A binder for this site on an ABC transporter-related protein from Pyrobaculum faces a mixed surface. Aromatic and aliphatic side chains lie among glutamates and arginines, across both helices and loops. The chemical problem is to cover the nonpolar groups without stripping water from charges that then have no partner. The binder is a nanobody of 119 residues, numbered sequentially rather than by an antibody scheme.

Target sequence: MSAVLEVRGVYKRFGGVVALEDVSLAVAPGEVVAVVGPNGSGKTTLVNVISGYVAPDRGSVLLEGRDITRWSAERRVRAGVVRSFQFPLLFPNLTVEENLRVAASGLKPYTLGEVDRRVVEEALHLFDLEAVRRRRVTELSEGHRKLLDVALAFVFKPKVVLLDEPTSSVSSQEKFAVMEKIVEVVKKSGASAVVVEHDLEVVKKFTDRVVQMMAGRVVKVAKTAEWSHD

Starting nanobody: QVQLQESGGGLVQAGGSLRLSCAASGTAVSDYPMGWYRQAPGKQREWVAGIFNEDLTLYADFVKGRFTISRDNAKNTVFLQMNSLKPEDTAVYYCNRINLFIPGGEEPWGKGTQVTVSS

This is the structural model for those sequences.
Amino acid sequence: MSAVLEVRGVYKRFGGVVALEDVSLAVAPGEVVAVVGPNGSGKTTLVNVISGYVAPDRGSVLLEGRDITRWSAERRVRAGVVRSFQFPLLFPNLTVEENLRVAASGLKPYTLGEVDRRVVEEALHLFDLEAVRRRRVTELSEGHRKLLDVALAFVFKPKVVLLDEPTSSVSSQEKFAVMEKIVEVVKKSGASAVVVEHDLEVVKKFTDRVVQMMAGRVVKVAKTAEWSHD
Amino acid sequence: QVQLQESGGGLVQAGGSLRLSCAASGTAVSDYPMGWYRQAPGKQREWVAGIFNEDLTLYADFVKGRFTISRDNAKNTVFLQMNSLKPEDTAVYYCNRINLFIPGGEEPWGKGTQVTVSS
């Protein structure tokens, strides 16, 4: 199997607006793929299609060769396609540890069984969150908030993690450390990642391949080392 | 096929208490995280409280210390005990399954139960 995730000829329209037009991409095992482009280029819609938040009008999405195009977002999470969780799982008044416990409560379908505390401890360790585990989300730096967002996704042990601007609003000084930690965890876990990113310096330093989008279409695909946005 | 019937609302003075009930059919309240949500006129529905695995209970800041969520699996019912009520708690209250993978809860919603807190 040469790809863990494939998007094949995906189209998506919202009313009169074409958001995606014949979009294809493939992600290899262990690969970190950047998706770049201006606002309105289709980047977020593509992530929504892959995660199952939005159904494509045409085309397919495959996970390890299996067609998941019509699967619910929940079924995709349980099969290993996990988007970073920003709002439904992050409650401002809950601590880092409490947010991780909520995510872990979703690991077993059809049961409200015991939370495996080892899963919570592993996430705290992998993402360097031990020192802030008792802090509330509102007390975190933007860098720690982004790490927690990704840590919540990793509770589900993804095969492919979908990251939507993981360094947005993070200071220039923190964003590289945040992205370095995320990529380190992705690589160590054997997962692959699709990263929507606006910061081209982050893309150049931390990703393996770039998929450049414009007006709902893929216009360039290149290894990051050989890529030029100009 | 999933039906949720909220009850127990009413008019109460500030400082008072109410206990809301949510009878479920077509789903077991023991099989999913369950939550209470509320919607004031002109506002979006917002999460209030949830009960998760191991009976972990969590609350929005604006109700913490005043509200208590619980469930009775044998009666397939979820409860919200509301104490020290404030005029700001005035809303229609809904119960639903909490979807950890999609924000906003699942269709269908029940009719809700009106809680009105007078000053």
């Amino acid at each position: 199997m040469s790809a863990v995730l494939e998007v094949r000829g995906v189209y998506k329209r919202f009313g009169g607006v074409v958001a995606l037009e014949d979009v294809s991409l493939a992600v290899a095992p262990g690969e970190v793929v950047a998706v770049v482009g201006p606002n309105g280029s289709g980047k977020t819609t593509l992530v929504n299609v892959i995660s199952g938040y939005v159904a494509p009008d045409r085309g397919s999405v495959l996970l390890e060769g299996r067609d998941i195009t019509r699967w619910s977002a929940e079924r995709r999470v349980r099969a290993g396609v996990v988007r970073s969780f920003q709002f439904p799982l992050l409650f401002p008044n809950l601590t880092v540890e409490e947010n991780l416990r909520v995510a872990a409560s979703g690991l077993k379908p059809y049961t409200l069984g015991e939370v495996d505390r080892r899963v919570v401890e592993e996430a705290l360790h992998l993402f360097d969150l031990e020192a802030v585990r008792r802090r509330r989300v509102t007390e975190l730096s933007e860098g720690h908030r982004k790490l927690l967002d990704v840590a919540l996704a990793f509770v589900f042990k993804p095969k492919v993690v979908l990251l939507d601007e993981p360094t947005s609003s993070v200071s220039s000084q923190e964003k590289f450390a945040v992205m370095e930690k995320i990529v380190e965890v992705v690589k160590k876990s054997g997962a692959s990642a699709v990263v929507v990113e606006h910061d081209l310096e982050v893309v150049k330093k931390f990703t393996d391949r770039v998929v450049q989008m414009m007006a709902g279409r893929v216009v360039k695909v290149a290894k990051t080392a050989e890529w030029s946005h100009d | 096929q999933v039906q949720l019937q909220e009850s127990g609302g009413g008019l109460v003075q500030a400082g008072g208490s109410l206990r809301l009930s949510c009878a479920a059919s077509g789903t077991a309240v023991s099989d999913y995280p369950m939550g209470w949500y509320r919607q004031a006129p002109g506002k979006q529905r917002e999460w209030v409280a949830g009960i998760f695995n191991e009976d972990l209970t969590l609350y929005a800041d604006f109700v913490k210390g005043r509200f208590t969520i619980s469930r009775d699996n044998a009666k397939n019912t979820v409860f919200l005990q509301m104490n020290s009520l404030k005029p700001e708690d005035t809303a229609v209250y809904y119960c639903n399954r909490i979807n950890l993978f999609i924000p906003g809860g699942e269709e269908p919603w029940g009719k809700g139960t009106q809680v009105t807190v007078s000053s």

All structures and binding effects here are computed, and none has been measured.

In the starting model, the nanobody's CDR3 places F101 and I102 against a target helix. CDR2 supplies F52, N53, E54, L56 and L58, while framework residues W47 and D61 meet the target's F91 and N93. Every edit is to the nanobody, and each trial is compared with the reference, the best design so far.

## Trial 1: positions 54 and 101

E54->Q with F101->V is expected to hurt binding. In the reference, CDR2's E54 lies against the target's E114 and V115 and hydrogen-bonds to the V115 backbone, while F101 contacts E74, V77, F85 and F156. Glutamine would remove the clash of charges with E114, but valine gives up a broad aromatic ring. The variant has no reliable pose, and this pair alone cannot show which edit is responsible.

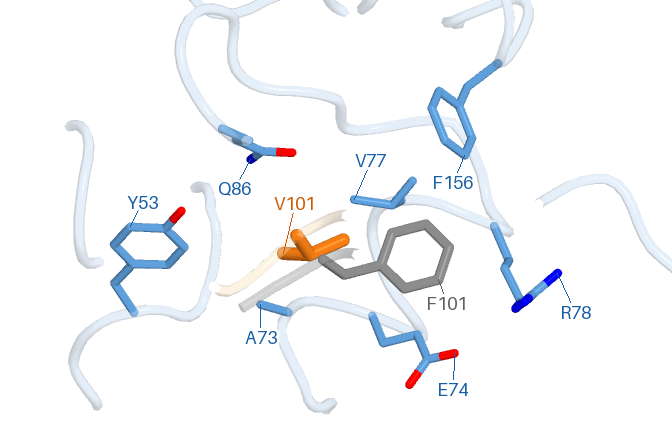
F101->V near target residues E74, V77, R78 and F156, with the old side chain in gray, the new one in orange and the target's residues in blue. Throughout, dashed lines are the polar contacts of just the one model drawn; only those that persist from model to model count as bonds in the text.

## Trial 2: position 58

L58->F is predicted to diminish binding. This CDR2 leucine rests against the target's L94, a simple meeting of two aliphatic side chains. Phenylalanine is also hydrophobic, but larger and flatter. Its placement is uncertain, so a poor fit of shape is only an inference.

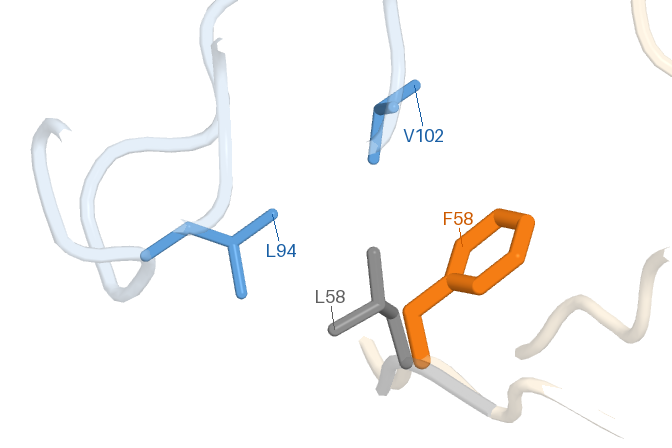
L58->F beside target residues L94 and V102, with the variant laid onto the earlier design's pose.

## Trial 3: positions 56 and 103

Together, L56->Y and P103->A are expected to hurt binding severely. L56 in CDR2 leans on the target's R101, whose long side chain offers some nonpolar surface. P103 in CDR3 has no consistent contact, although proline restricts a loop's backbone. The variant does not settle into a dependable pose. Crowding by tyrosine, a looser CDR3, or both could be the cause.

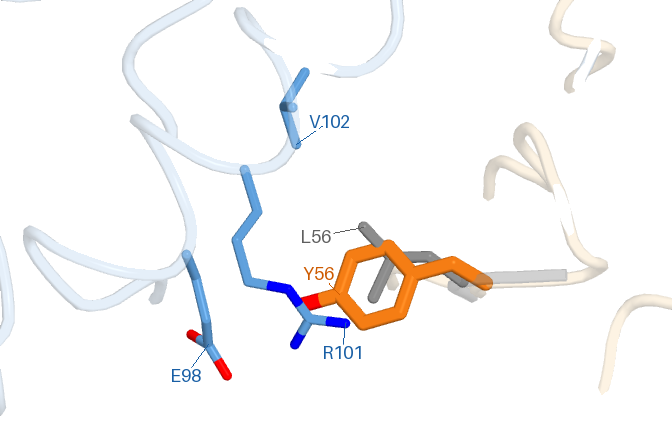
L56->Y near target residues E98, R101 and V102, with the variant superimposed on the earlier design's pose.

## Trial 4: position 101

On its own, F101->V is predicted to diminish binding. Phenylalanine spans the target's E74, V77, F85 and F156, whereas the valine variant cannot be placed with confidence. A short, branched side chain probably cannot cover the same patch. This edit would be enough to account for the direction of trial 1, leaving the effect of E54->Q unresolved.

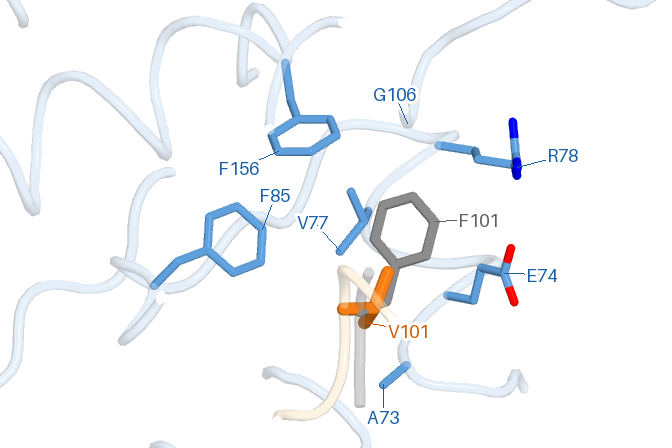
F101->V among target residues E74, V77, F85 and F156.

## Trial 5: positions 58 and 103

The combination of L58->I and P103->I is expected to hurt. Isoleucine matches leucine in size but branches closer to the backbone, which could disturb the contact with the target's L94. At 103, it removes a backbone constraint from a position with no regular target partner. No trustworthy pose emerges, and the two effects cannot be separated.

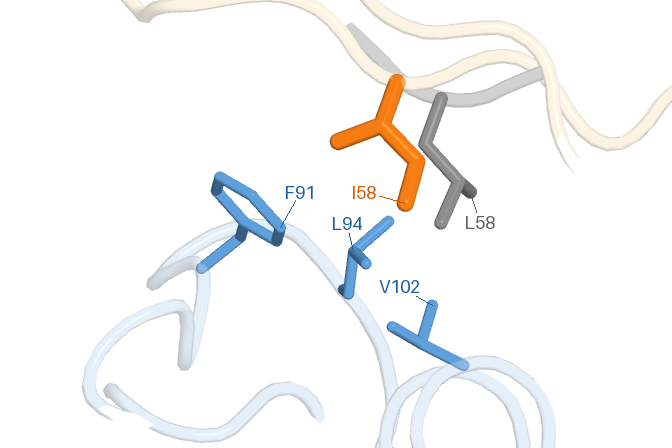
L58->I near target residues F91, L94 and V102.

## Trial 6: position 31

D31->F is predicted to diminish binding. The CDR1 aspartate only grazes the target's Y110, and phenylalanine makes fuller contact with it. The contacts therefore do not explain the loss. One possibility is that replacing a water-friendly charge at the interface edge costs more than the ring contact returns.

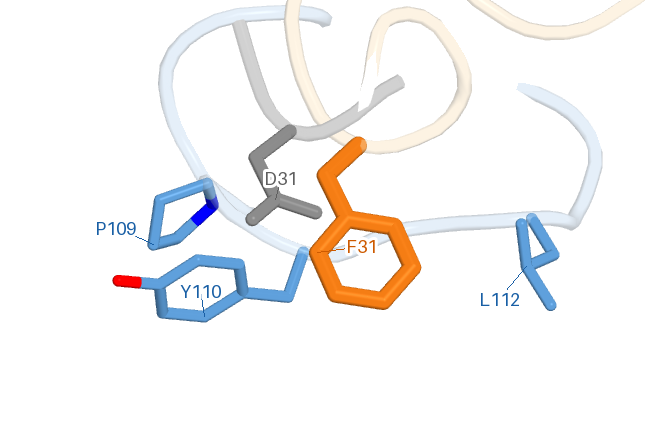
D31->F next to target residues P109, Y110 and L112.

## Trial 7: position 101

With F101->H, binding is predicted to diminish sharply. Histidine keeps a flat ring, but a smaller and more polar one, and the variant has no well-defined pose. The target's V77, F85 and F156, which meet phenylalanine in the reference, have no side-chain partners for histidine's nitrogens. Together with the valine result, this suggests that the position needs both reach and nonpolar character.

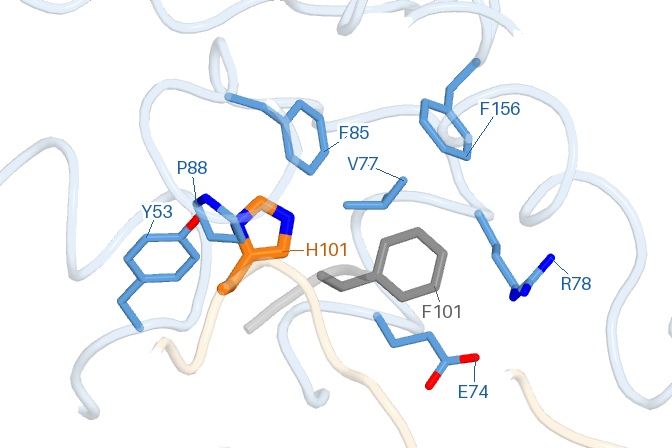
F101->H near target residues E74, V77, F85 and F156, with the variant overlaid on the earlier design's pose.

## Trial 8: positions 54 and 101

Pairing E54->D with F101->W is expected to hurt a great deal. Aspartate keeps the negative charge near the target's E114, on a shorter side chain that might lose the contacts with V115. Tryptophan may be too bulky for the space phenylalanine occupies. Both ideas remain tentative, since the edits come together and the pose is unreliable.

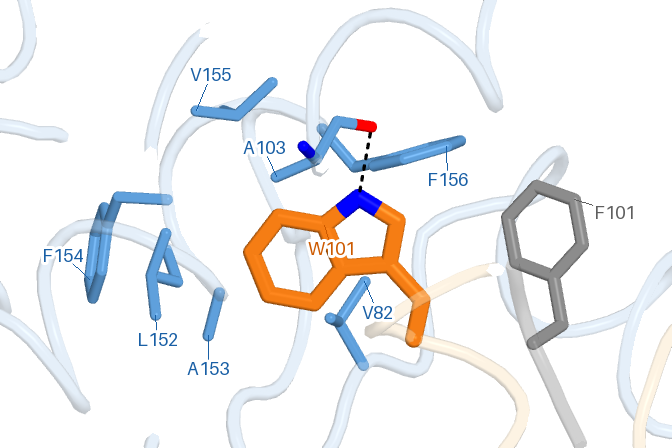
F101->W with target residues V82, L152, F154 and F156.

## Trial 9: positions 33 and 59

P33->D and Y59->L are jointly predicted to diminish binding. P33 in CDR1 has no consistent contact, whereas D33 forms a salt bridge with the target's K108 and hydrogen bonds with S105 and Y110. Position 59 in CDR2 has no regular partner before or after. The pose shifts, so that the nanobody's L100 reaches the target's V102 while I102 leaves A73.

The new polar bonds may not repay the cost of shedding water and moving the interface, or removing Y59 may unsettle the nanobody. Added bonds alone do not guarantee a better prediction.

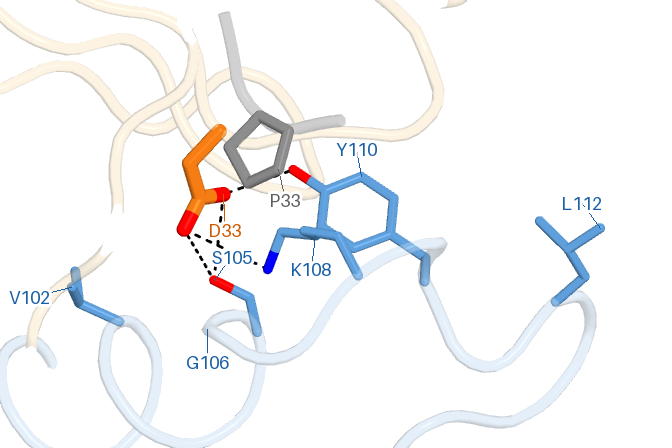
P33->D near target residues S105, K108 and Y110.

## Trial 10: positions 101 and 103

F101->Q plus P103->Y is expected to hurt binding greatly. A polar amide replaces the ring that meets the target's V77, F85 and F156, and a bulky tyrosine replaces a proline with no steady contact. The model cannot place this variant reliably. The result fits a preference for phenylalanine at 101, although the edit at 103 may contribute.

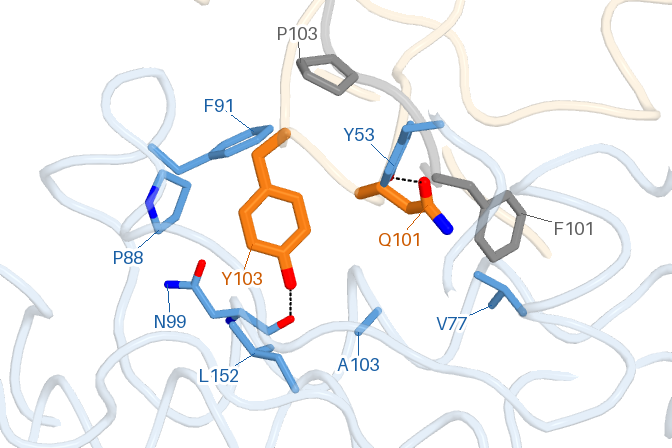
F101->Q and P103->Y with target residues Y53, V77, P88 and F91.

## Trial 11: position 102

I102->L is predicted to boost binding. In CDR3, isoleucine contacts the target's small A73, while leucine instead lies against the ring of the target's Y53. The neighboring F101 also gains a contact with the target's G106. Moving the branch point outward plausibly lets the same amount of hydrocarbon meet a broader surface. The edit is carried forward in the new reference.

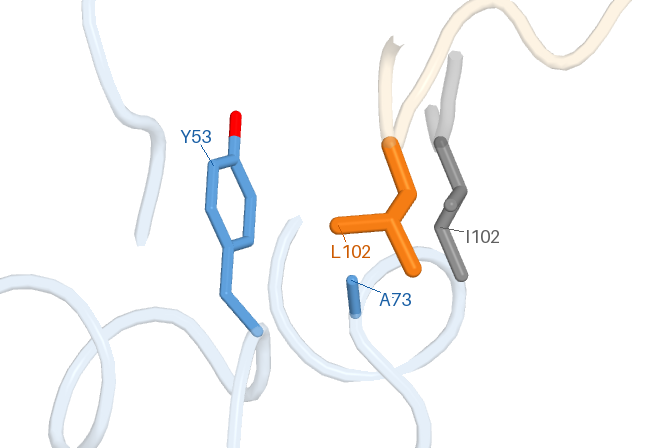
I102->L beside target residues Y53 and A73.

## Trial 12: positions 106 and 107

E106->Q together with E107->W is expected to help. Neither CDR3 position contacts the target consistently, before or after, and the nanobody's P33 loses a contact it makes with the target's Y110 in the current reference. The contacts do not explain the gain. Removing two negative charges might ease repulsion from the target's acidic residues or alter the loop's shape, but neither edit can be credited alone. Both join the reference.

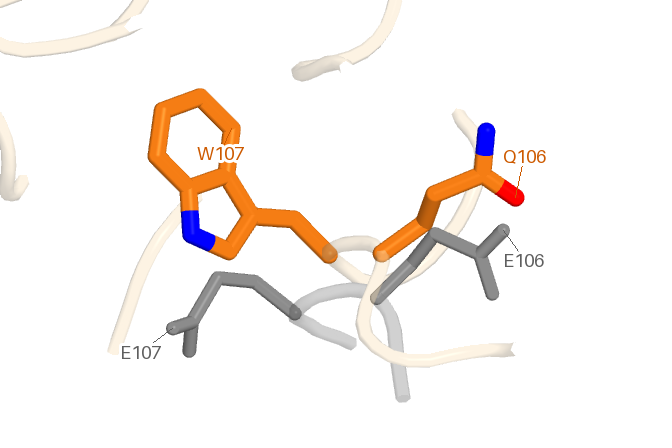
E106->Q and E107->W, with no target residue close enough to be drawn.

## Trial 13: position 53

N53->Y is predicted to diminish binding steeply. In the current reference, this CDR2 asparagine touches the target's L112 and hydrogen-bonds to the backbone of G113. The tyrosine variant has no dependable pose. A compact amide can approach a backbone closely, and a large ring probably cannot fit there in the same way.

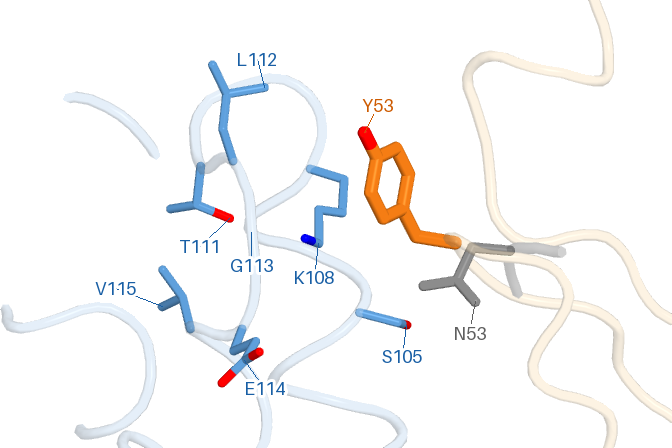
N53->Y near target residues L112, G113 and E114.

## Trial 14: positions 31 and 105

Combining D31->E with G105->E is expected to help. E31 only brushes the target's Y110, as aspartate does, and CDR3 position 105 remains without a steady partner. The contact changes occur elsewhere: L100 gains the target's V102, F101 regains F85, and P103 loses the target's Y53. The edits may subtly reposition CDR3, though their shares are unknown. Since both leave the side chain acidic and the pair adds a negative charge, net charge alone cannot explain both this trial and trial 12. Both edits are kept.

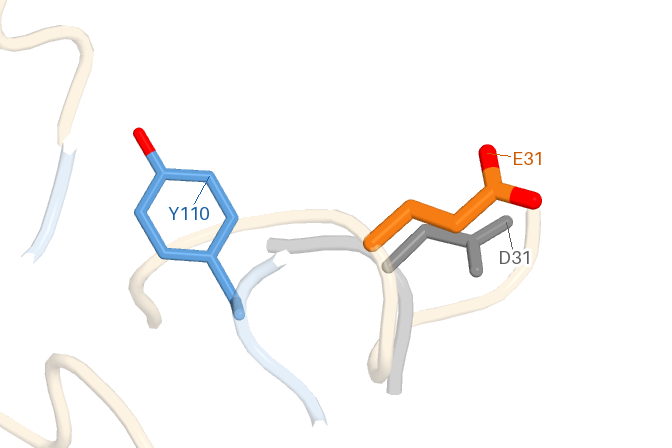
D31->E beside target residue Y110.

## What this target wants

The best design is that of trial 14, carrying D31->E, I102->L, G105->E, E106->Q and E107->W. It is predicted to bind far better than the start, and its interface is modelled with confidence.

Final nanobody: QVQLQESGGGLVQAGGSLRLSCAASGTAVSEYPMGWYRQAPGKQREWVAGIFNEDLTLYADFVKGRFTISRDNAKNTVFLQMNSLKPEDTAVYYCNRINLFLPGEQWPWGKGTQVTVSS

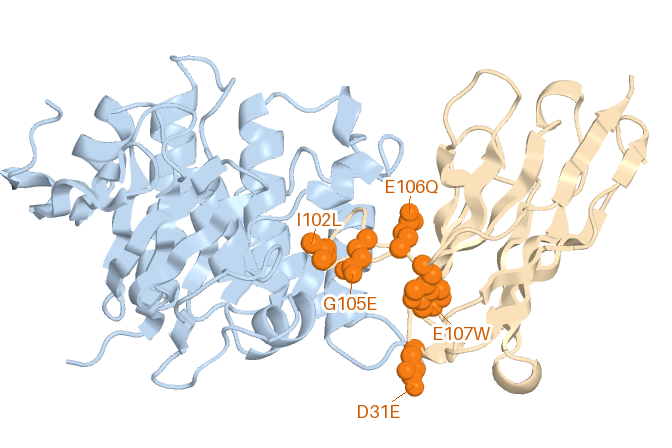
The final complex, with the target in pale blue, the nanobody in pale orange and the side chains that differ from the start as orange spheres.

The predictions favor a largely hydrophobic CDR3 tip. Position 101 prefers phenylalanine against the target's E74, V77, F85 and F156, and position 102 prefers leucine to isoleucine, contacting the target's Y53. Around them, the nanobody's L100 meets F87 and V102, P103 meets F87, and I98 meets F91.

CDR2 and the framework complete the nonpolar surface. W47 and F52 contact the target's F91, L56 meets R101 and V102, and L58 meets L94 and E98. Polar links come from the nanobody's D55, hydrogen-bonded to the E114 backbone, and D61, in a salt bridge with R136. Of these six positions, only 56 and 58 are edited in the trials, so the rest are supported by modelled contacts alone.

The predictions also favor an acidic residue at 31 over phenylalanine, and the paired edits kept around CDR3 positions 105 to 107, though without a clear mechanism. They argue against a smaller or more polar side chain at 101, and against phenylalanine at 58 or tyrosine at 53. Tryptophan at 101, tyrosine at 56 and replacements for P103 also warrant caution, although each appears only alongside another edit.